# Designing an antibody against a Streptomyces GyrI-like protein

The target is a GyrI-like small molecule binding domain-containing protein from Streptomyces.

Target sequence: MRYRIVEKEEFRVVGRKARVPLVHEGGNPAIAGFVRGIGPETLGRITALSDQGPAGIVGVSDRLDPSRAEGTELDYHHGVVTCAEAPEDMDVLAVPAGI

Starting antibody Fv, with VH and VL each numbered sequentially: VH: QVQLVQSGAEVKKPGSSVKVSCKASGGSIFKQPLGWVRQAPGQGLEWVGSVDHMIDEPNYARKFQGRVTITADKSSNIAYMELTSLRFEDTAVYYCARGMVLEFGDIIIHGYDDMDVWGQGTTVTVSS VL: QSALTQPPSASGSPGQSVTISCTGTYNDSKYGKFVSWYQQHAGKVPKLMIFENSRRPSGVPDRFSGSKSGNTASLTVSGLQAEDEADYYCSSYDIKDQEIVFGGGTKLTVL

Computed backbone of the complex, before any changes:
């Protein structure tokens, strides 16, 4: 079941991002390799920024190709939803207020 | 819509292992994290672990670390939870459950801590 | 043992409001600040009723409402109906230990 967020203020996802291929079936090896490369110290720093819902680390897909075809690229963010200032070594996705 | 159908009841001896299956239909188990929650007779809910199968990233409750392994099979769209070194207190109903997906236009966020689709449960009885 | 404390039981008459509390230590930046609520009828699977303290998934009636103040979250069931008789569990994410935690549950009886 999917839920639209209709009452949430503008927020940010802070973490690390990678440009990866879309995979329709099974796991995504590029994302898996990317996440393993972040390392536990950096993951701990990202996790500590979590202060909004959903709590903890989330995966976020953005900038998908309109075709949604297998192998087309997207931005994958591995981060937390937060209002905190992002450290300079982290990536930020600003998400506009939802409908 | 997504449904989760679990394997049948199991009766096991102490010290043995159990492997519970969770098959998804109407959606892929690789799209959202999949959690496992148990409930002993007359007791409350207890989280066992979760895995984001898209990236093969497990997260097990410390209580079960070293005894639980959660895996998935791409071709069958089935996830498995294996619990080893069974004890009498492992007697419970074991549920698989799917994390929510939150959408903001073309932005998709999936979190694992809010479970909105649940399997029917698998009763595991540990008895000598 | 659960870090989220719920009363073991609650009761109300049809049409009344009942509030179920969930008290934890989720007041600092090391722990999650959000609480979810699950309903479980006898012999049935749990159902998500509230997430992010106060949000309702589609299909959950607005007579179910949630709030959180300090260390205490509350689920309020207004216009109590017979089918609301169930066990209710709060849940939160422990960021420090990276674990989902459930409260001990509250059995709601409709008198």
């Amino acid at each position: 079941m999917r839920y639209r967020i209709v009452e949430k203020e503008e927020f940010r996802v802070v973490g690390r991002k990678a440009r990866v291929p879309l995979v329709h079936e099974g796991g995504n090896p590029a994302i898996a390799g990317f996440v393993r490369g972040i390392g536990p110290e950096t993951l701990g720093r990202i996790t500590a920024l979590s202060d909004q819902g959903p709590a903890g680390i989330v995966g976020v897909s953005d900038r998908l190709d309109p075709s949604r075809a297998e192998g087309t690229e997207l931005d994958y963010h591995h981060g937390v939803v937060t209002c905190a200032e992002a450290p300079e070594d982290m990536d930020v996705l600003a998400v506009p207020a939802g409908i | 819509q997504v449904q989760l159908v679990q394997s049948g009841a199991e009766v096991k001896k102490p010290g043995s292992s159990v492997k519970v299956s969770c098959k998804a239909s109407g959606g892929s188990i690789f799209k959202q994290p999949l959690g496992w929650v148990r409930q002993a007779p007359g007791q409350g809910l207890e989280w066992v672990g979760s895995v984001d199968h898209m990236i093969d990233e497990p997260n097990y409750a410390r209580k079960f670390q070293g005894r639980v392994t959660i895996t998935a099979d791409k071709s069958s769209n089935i996830a498995y939870m294996e619990l080893t070194s069974l004890r009498f207190e492992d007697t419970a109903v074991y549920y698989c459950a799917r994390g929510m997906v939150l959408e903001f236009g073309d932005i998709i966020i999936h979190g694992y801590d809010d479970m909105d689709v649940w399997g029917q449960g698998t009763t595991v009885t540990v008895s000598s | 043992q659960s870090a989220l404390t719920q009363p073991p039981s609650a009761s109300g008459s049809p049409g009344q409001s009942v509030t179920i509390s969930c008290t934890g230590t989720y007041n600092d930046s090391k722990y999650g600040k959000f609480v979810s609520w699950y309903q479980q009828h006898a012999g049935k699977v749990p159902k998500l009723m509230i997430f992010e303290n106060s949000r309702r998934p589609s299909g959950v009636p607005d007579r179910f409402s949630g709030s959180k103040s300090g260390n205490t979250a509350s689920l309020t069931v207004s216009g109590l109906q017979a089918e609301d008789e169930a066990d209710y569990y709060c849940s939160s994410y422990d960021i420090k230990d990276q674990e989902i935690v459930f409260g001990g549950g509250t059995k709601l009886t409709v008198l």

All structures here are models, and their effects on binding are computed rather than measured.

## Step 1

Q: VH F30 rests against target G26 and G27, and VH I109 against target F11, V58 and V60. Do F30→T and I109→S help or harm?

A: They harm predicted binding. Both new residues only graze the target. Serine probably suits that hydrophobic patch poorly, though either substitution could be responsible.

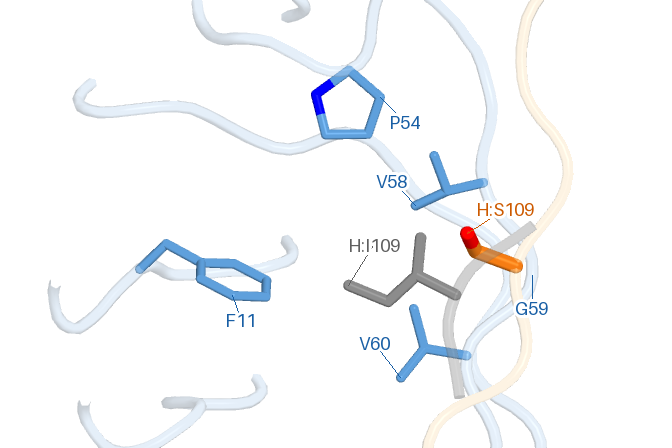
VH I109→S near target F11, V58 and V60, with old side chain gray, new orange and target blue. Only one of the repeated predictions is pictured each time, with dashes for its possible hydrogen bonds; only those that persist from model to model count as bonds in the text.

## Step 2

Q: VH H110 lies against target G59, hydrogen-bonding backbone to backbone; VL F34 covers target Q52 and G53. What's the verdict on H110→G with F34→Q?

A: Unfavourable, with weaker predicted binding. The bond survives and Q34 adds target A55, but glycine may loosen the loop.

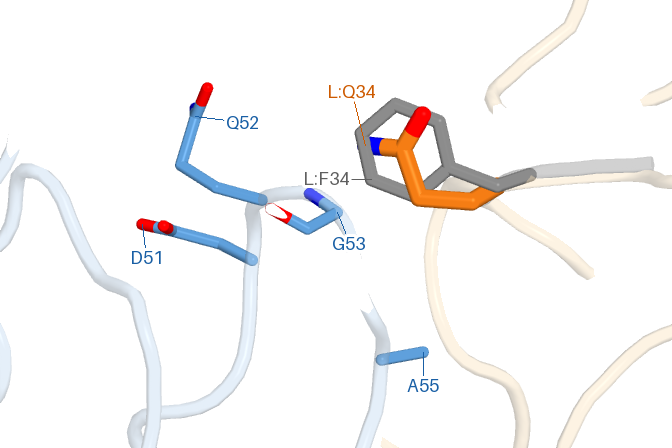
VL F34→Q near target Q52, G53 and A55.

## Step 3

Q: VH M100 touches target Y3. Does M100→H, together with VH I109→V in the hydrophobic patch, compromise binding?

A: No, predicted binding is about the same, and the start remains the working design. H100 skims target R2. V109 loses target F11 but keeps V58 and V60, perhaps enough hydrophobic contact.

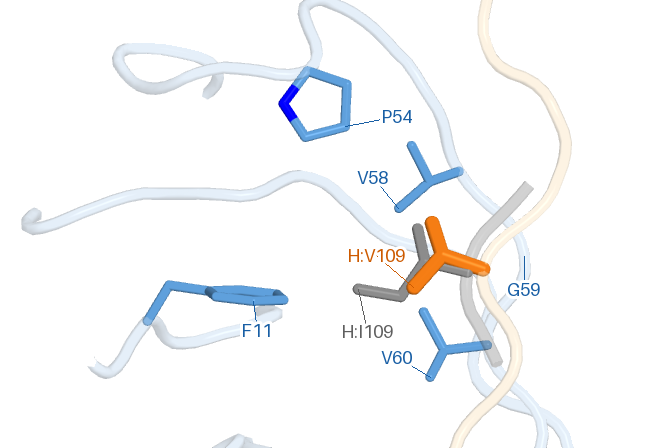
VH I109→V near target F11, V58 and V60.

## Step 4

Q: VH F104 contacts target I5, K8, F11, V95 and G98. Could F104→V cost some grip?

A: No, the predicted grip tightens, and this becomes the working design. Valine keeps only target V95, so a smaller side chain may let CDR-H3 settle more comfortably.

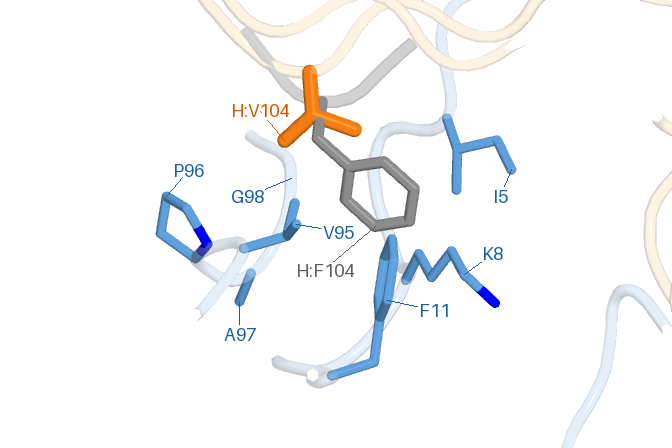
VH F104→V near target F11, V95 and G98.

## Step 5

Q: VH I108 shares a backbone hydrogen bond with target S61; VL Y31 and G32 have no lasting target contact. Do I108→V, Y31→F and G32→N help or harm?

A: The model says they harm. The bond persists, but VH R98 loses target M1 and VH I107 loses target D62, suggesting a shifted loop.

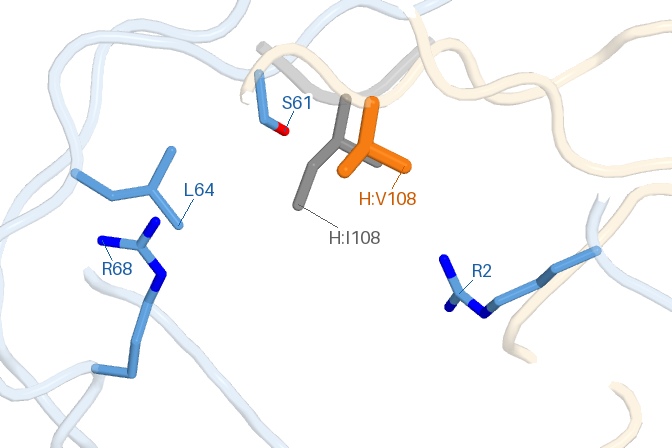
VH I108→V near target S61, L64 and R68.

## Step 6

Q: VH R98 touches target M1 and hydrogen-bonds to its backbone. What's the verdict on R98→I with VL Y31→F?

A: Unfavourable in the prediction. Neither new residue engages the target. Isoleucine cannot supply arginine's hydrogen bond, but F31 appears in both this setback and the previous one.

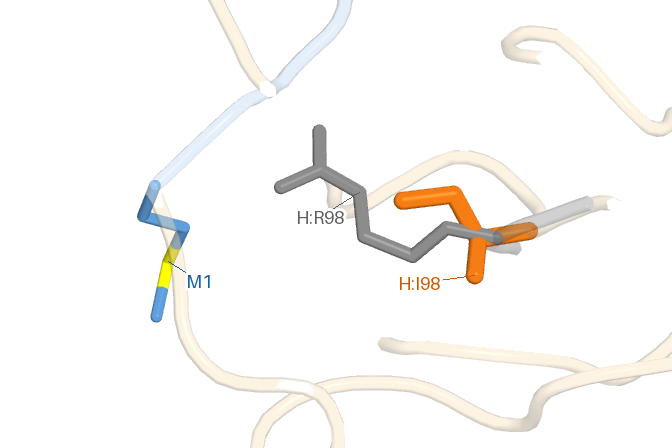
VH R98→I near target M1.

## Step 7

Q: VH D116 brushes target M1 and Y3; VL I95 touches target S50 and A55. Do D116→V, I95→G and VL Y31→I compromise binding?

A: Yes, predicted binding suffers. None of the replacements holds a target contact. Removing I95's side chain plausibly leaves a gap.

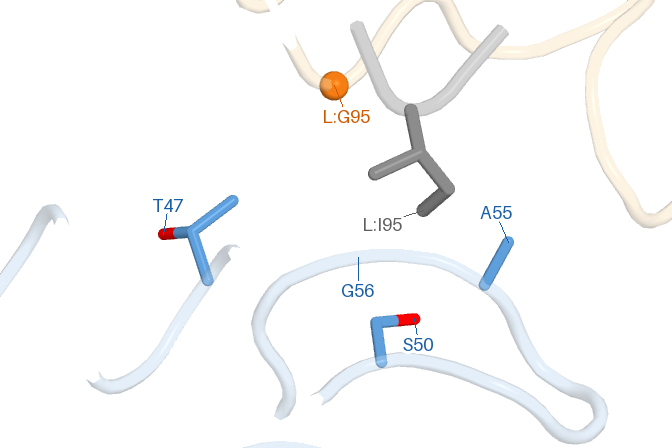
VL I95→G near target S50 and A55.

## Step 8

Q: VH M54 touches target I31 and hydrogen-bonds to target N28 through the backbone. Could M54→I, with VH H110→R beside target G59, cost some grip?

A: No, the modelled grip tightens, and both are carried forward. Both backbone bonds remain, the I31 contact goes, and VH I107 gains target L93. VH R98 loses target M1, so that bond seems dispensable. The contacts don't clearly explain the gain.

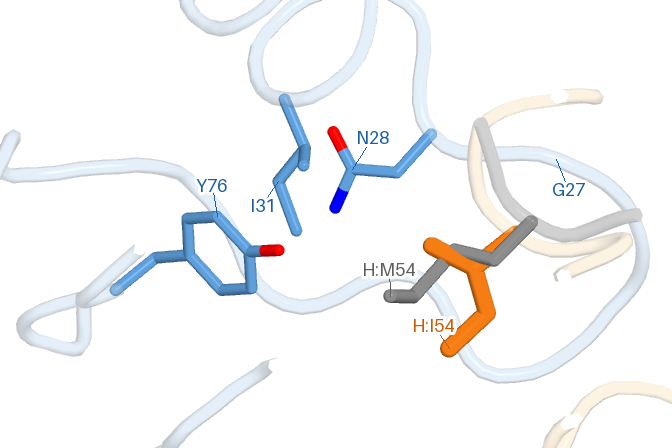
VH M54→I near target N28 and I31.

## Step 9

Q: VH H53, in CDR-H2, only grazes target G27. Does H53→F help or harm?

A: Neither, really, in the prediction, so H53 stays. Phenylalanine skims target G26 and G27, probably too peripheral to matter.

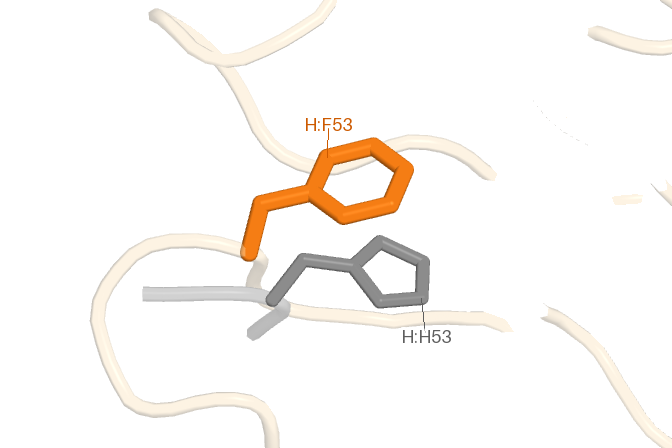
VH H53→F, with no target residue close enough to draw.

## Step 10

Q: VH R110 bonds to target G59's backbone; VL I95 now touches target T47 and S50. What's the verdict on R110→H with I95→L?

A: Strongly unfavourable, with much weaker predicted binding. H110 keeps the bond, while L95 loses T47. Undoing the arginine, changing the branching at 95, or both may be costly.

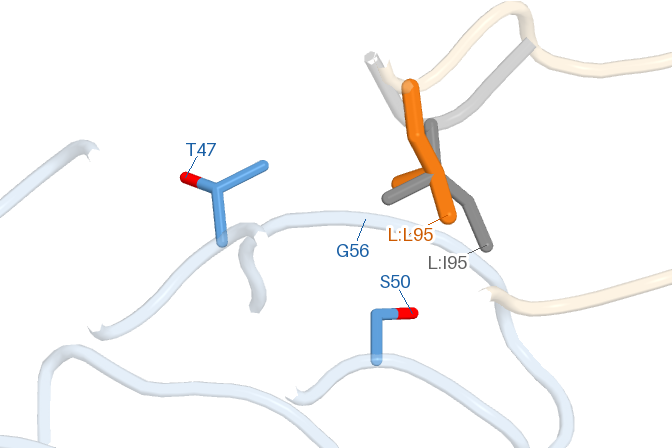
VL I95→L near target T47 and S50.

## Step 11

Q: Neither VH M100 nor VL Y31 now has a lasting target contact. Do M100→F and Y31→K compromise binding?

A: They don't; they strengthen predicted binding and join the working design. F100 reaches target P54, while K31 stays uninvolved. An aromatic ring against proline is a plausible, though unisolated, cause.

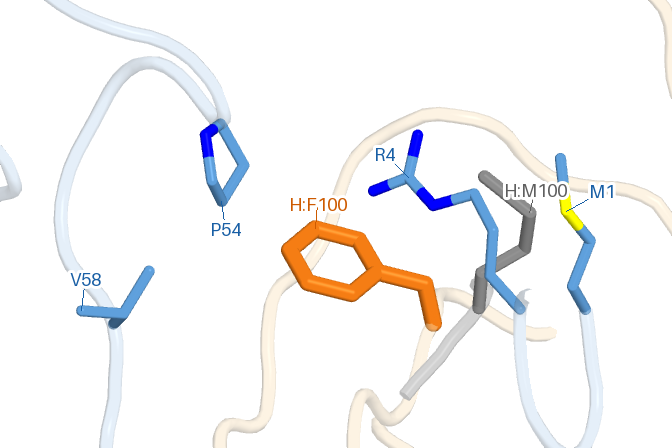
VH M100→F near target R4 and P54.

## Step 12

Q: VH I107 touches target D62 and V95; VL F34 still covers target Q52 and G53. Could I107→P with F34→H cost some grip?

A: Yes, the predicted grip loosens sharply. P107 adds target V60, and H34 hydrogen-bonds to G53's backbone. However, VH D106 loses its salt bridge to target R68 and approaches the like-charged D62. Proline may distort the loop.

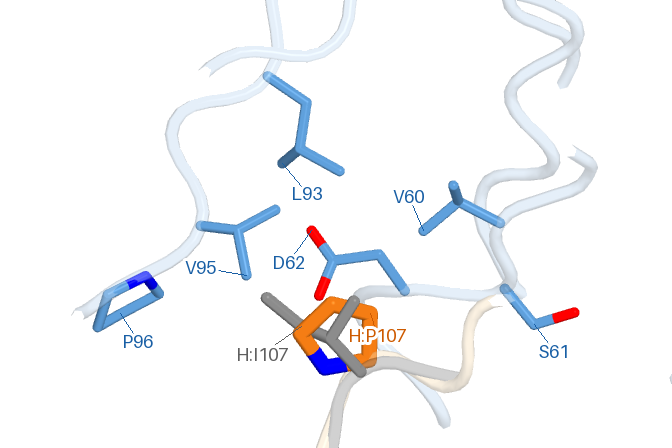
VH I107→P near target V60, D62 and V95.

## Step 13

Q: VH F100 rests on target P54, and VH V101 brushes target M1, R2 and Y3. Do F100→L and V101→I help or harm?

A: They harm computed binding. L100 loses P54, I101 still only skims the target, and VL I95 loses target T47 and S50. This fits a role for the ring.

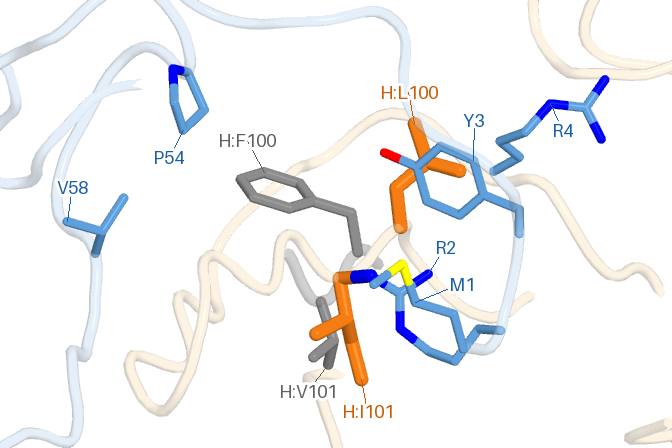
VH V101→I and F100→L near target R2, Y3 and P54.

## Step 14

Q: VH V104 touches target V95, and VH R110 bonds to target G59. What's the verdict on V104→F with R110→L?

A: Very unfavourable: predicted binding falls steeply. F104 adds target P96 and G98, and L110 keeps the backbone bond. Bulk at 104 probably hurts, as step 4 suggested; losing arginine may compound it.

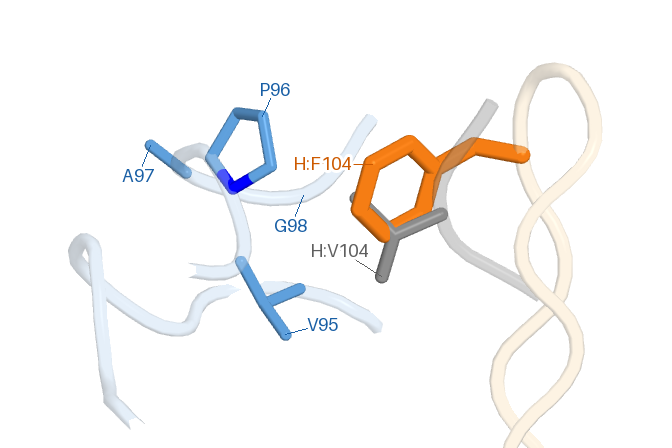
VH V104→F near target V95, P96 and G98.

## Step 15

Q: VH Q32 touches target R2, VL Y93 touches target A55 and G56, and VL P57 has no lasting contact. Do Q32→H, P57→L and Y93→L compromise binding?

A: No, predicted binding strengthens, and all are kept. H32 and L57 don't engage the target, and L93 only brushes it. VL I95 gains target A55, and VL R55 hydrogen-bonds to target E7's backbone, so the benefit may be indirect.

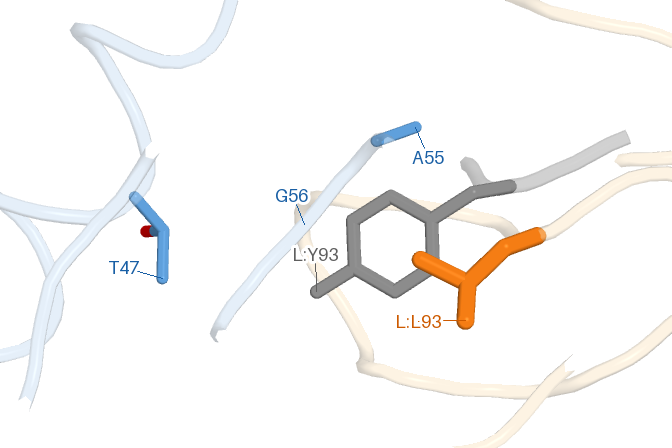
VL Y93→L near target A55 and G56.

## What the target wants

The best design, predicted to bind far better than the start, is: VH: QVQLVQSGAEVKKPGSSVKVSCKASGGSIFKHPLGWVRQAPGQGLEWVGSVDHIIDEPNYARKFQGRVTITADKSSNIAYMELTSLRFEDTAVYYCARGFVLEVGDIIIRGYDDMDVWGQGTTVTVSS VL: QSALTQPPSASGSPGQSVTISCTGTYNDSKKGKFVSWYQQHAGKVPKLMIFENSRRLSGVPDRFSGSKSGNTASLTVSGLQAEDEADYYCSSLDIKDQEIVFGGGTKLTVL

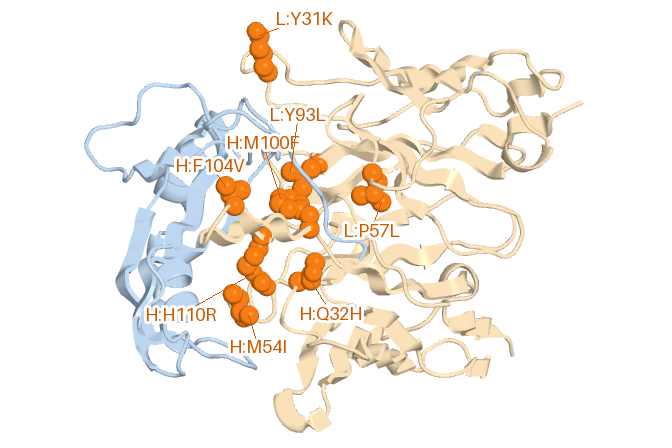
The final complex, target pale blue and binder pale orange, with changed side chains as orange spheres.

The predictions favor an interface centred on CDR-H3. VH I108 and R110 make backbone hydrogen bonds to target S61 and G59, flanking a branched hydrophobic residue at VH 109. VH I107 and a compact V104 meet target V95, aromatic VH F100 meets target P54, and acidic VH D106 and D114 pair with target R68 and R4. Around them, VH I54 bonds to target N28, VL F34 covers target Q52 and G53, and VL I95 covers target T47, S50 and A55.

The models argue against phenylalanine at VH 104, the only position where a lone substitution changed the outcome. More tentatively, avoid serine at VH 109, proline at VH 107, and replacing VH F100, VH R110, VL F34 or VL I95.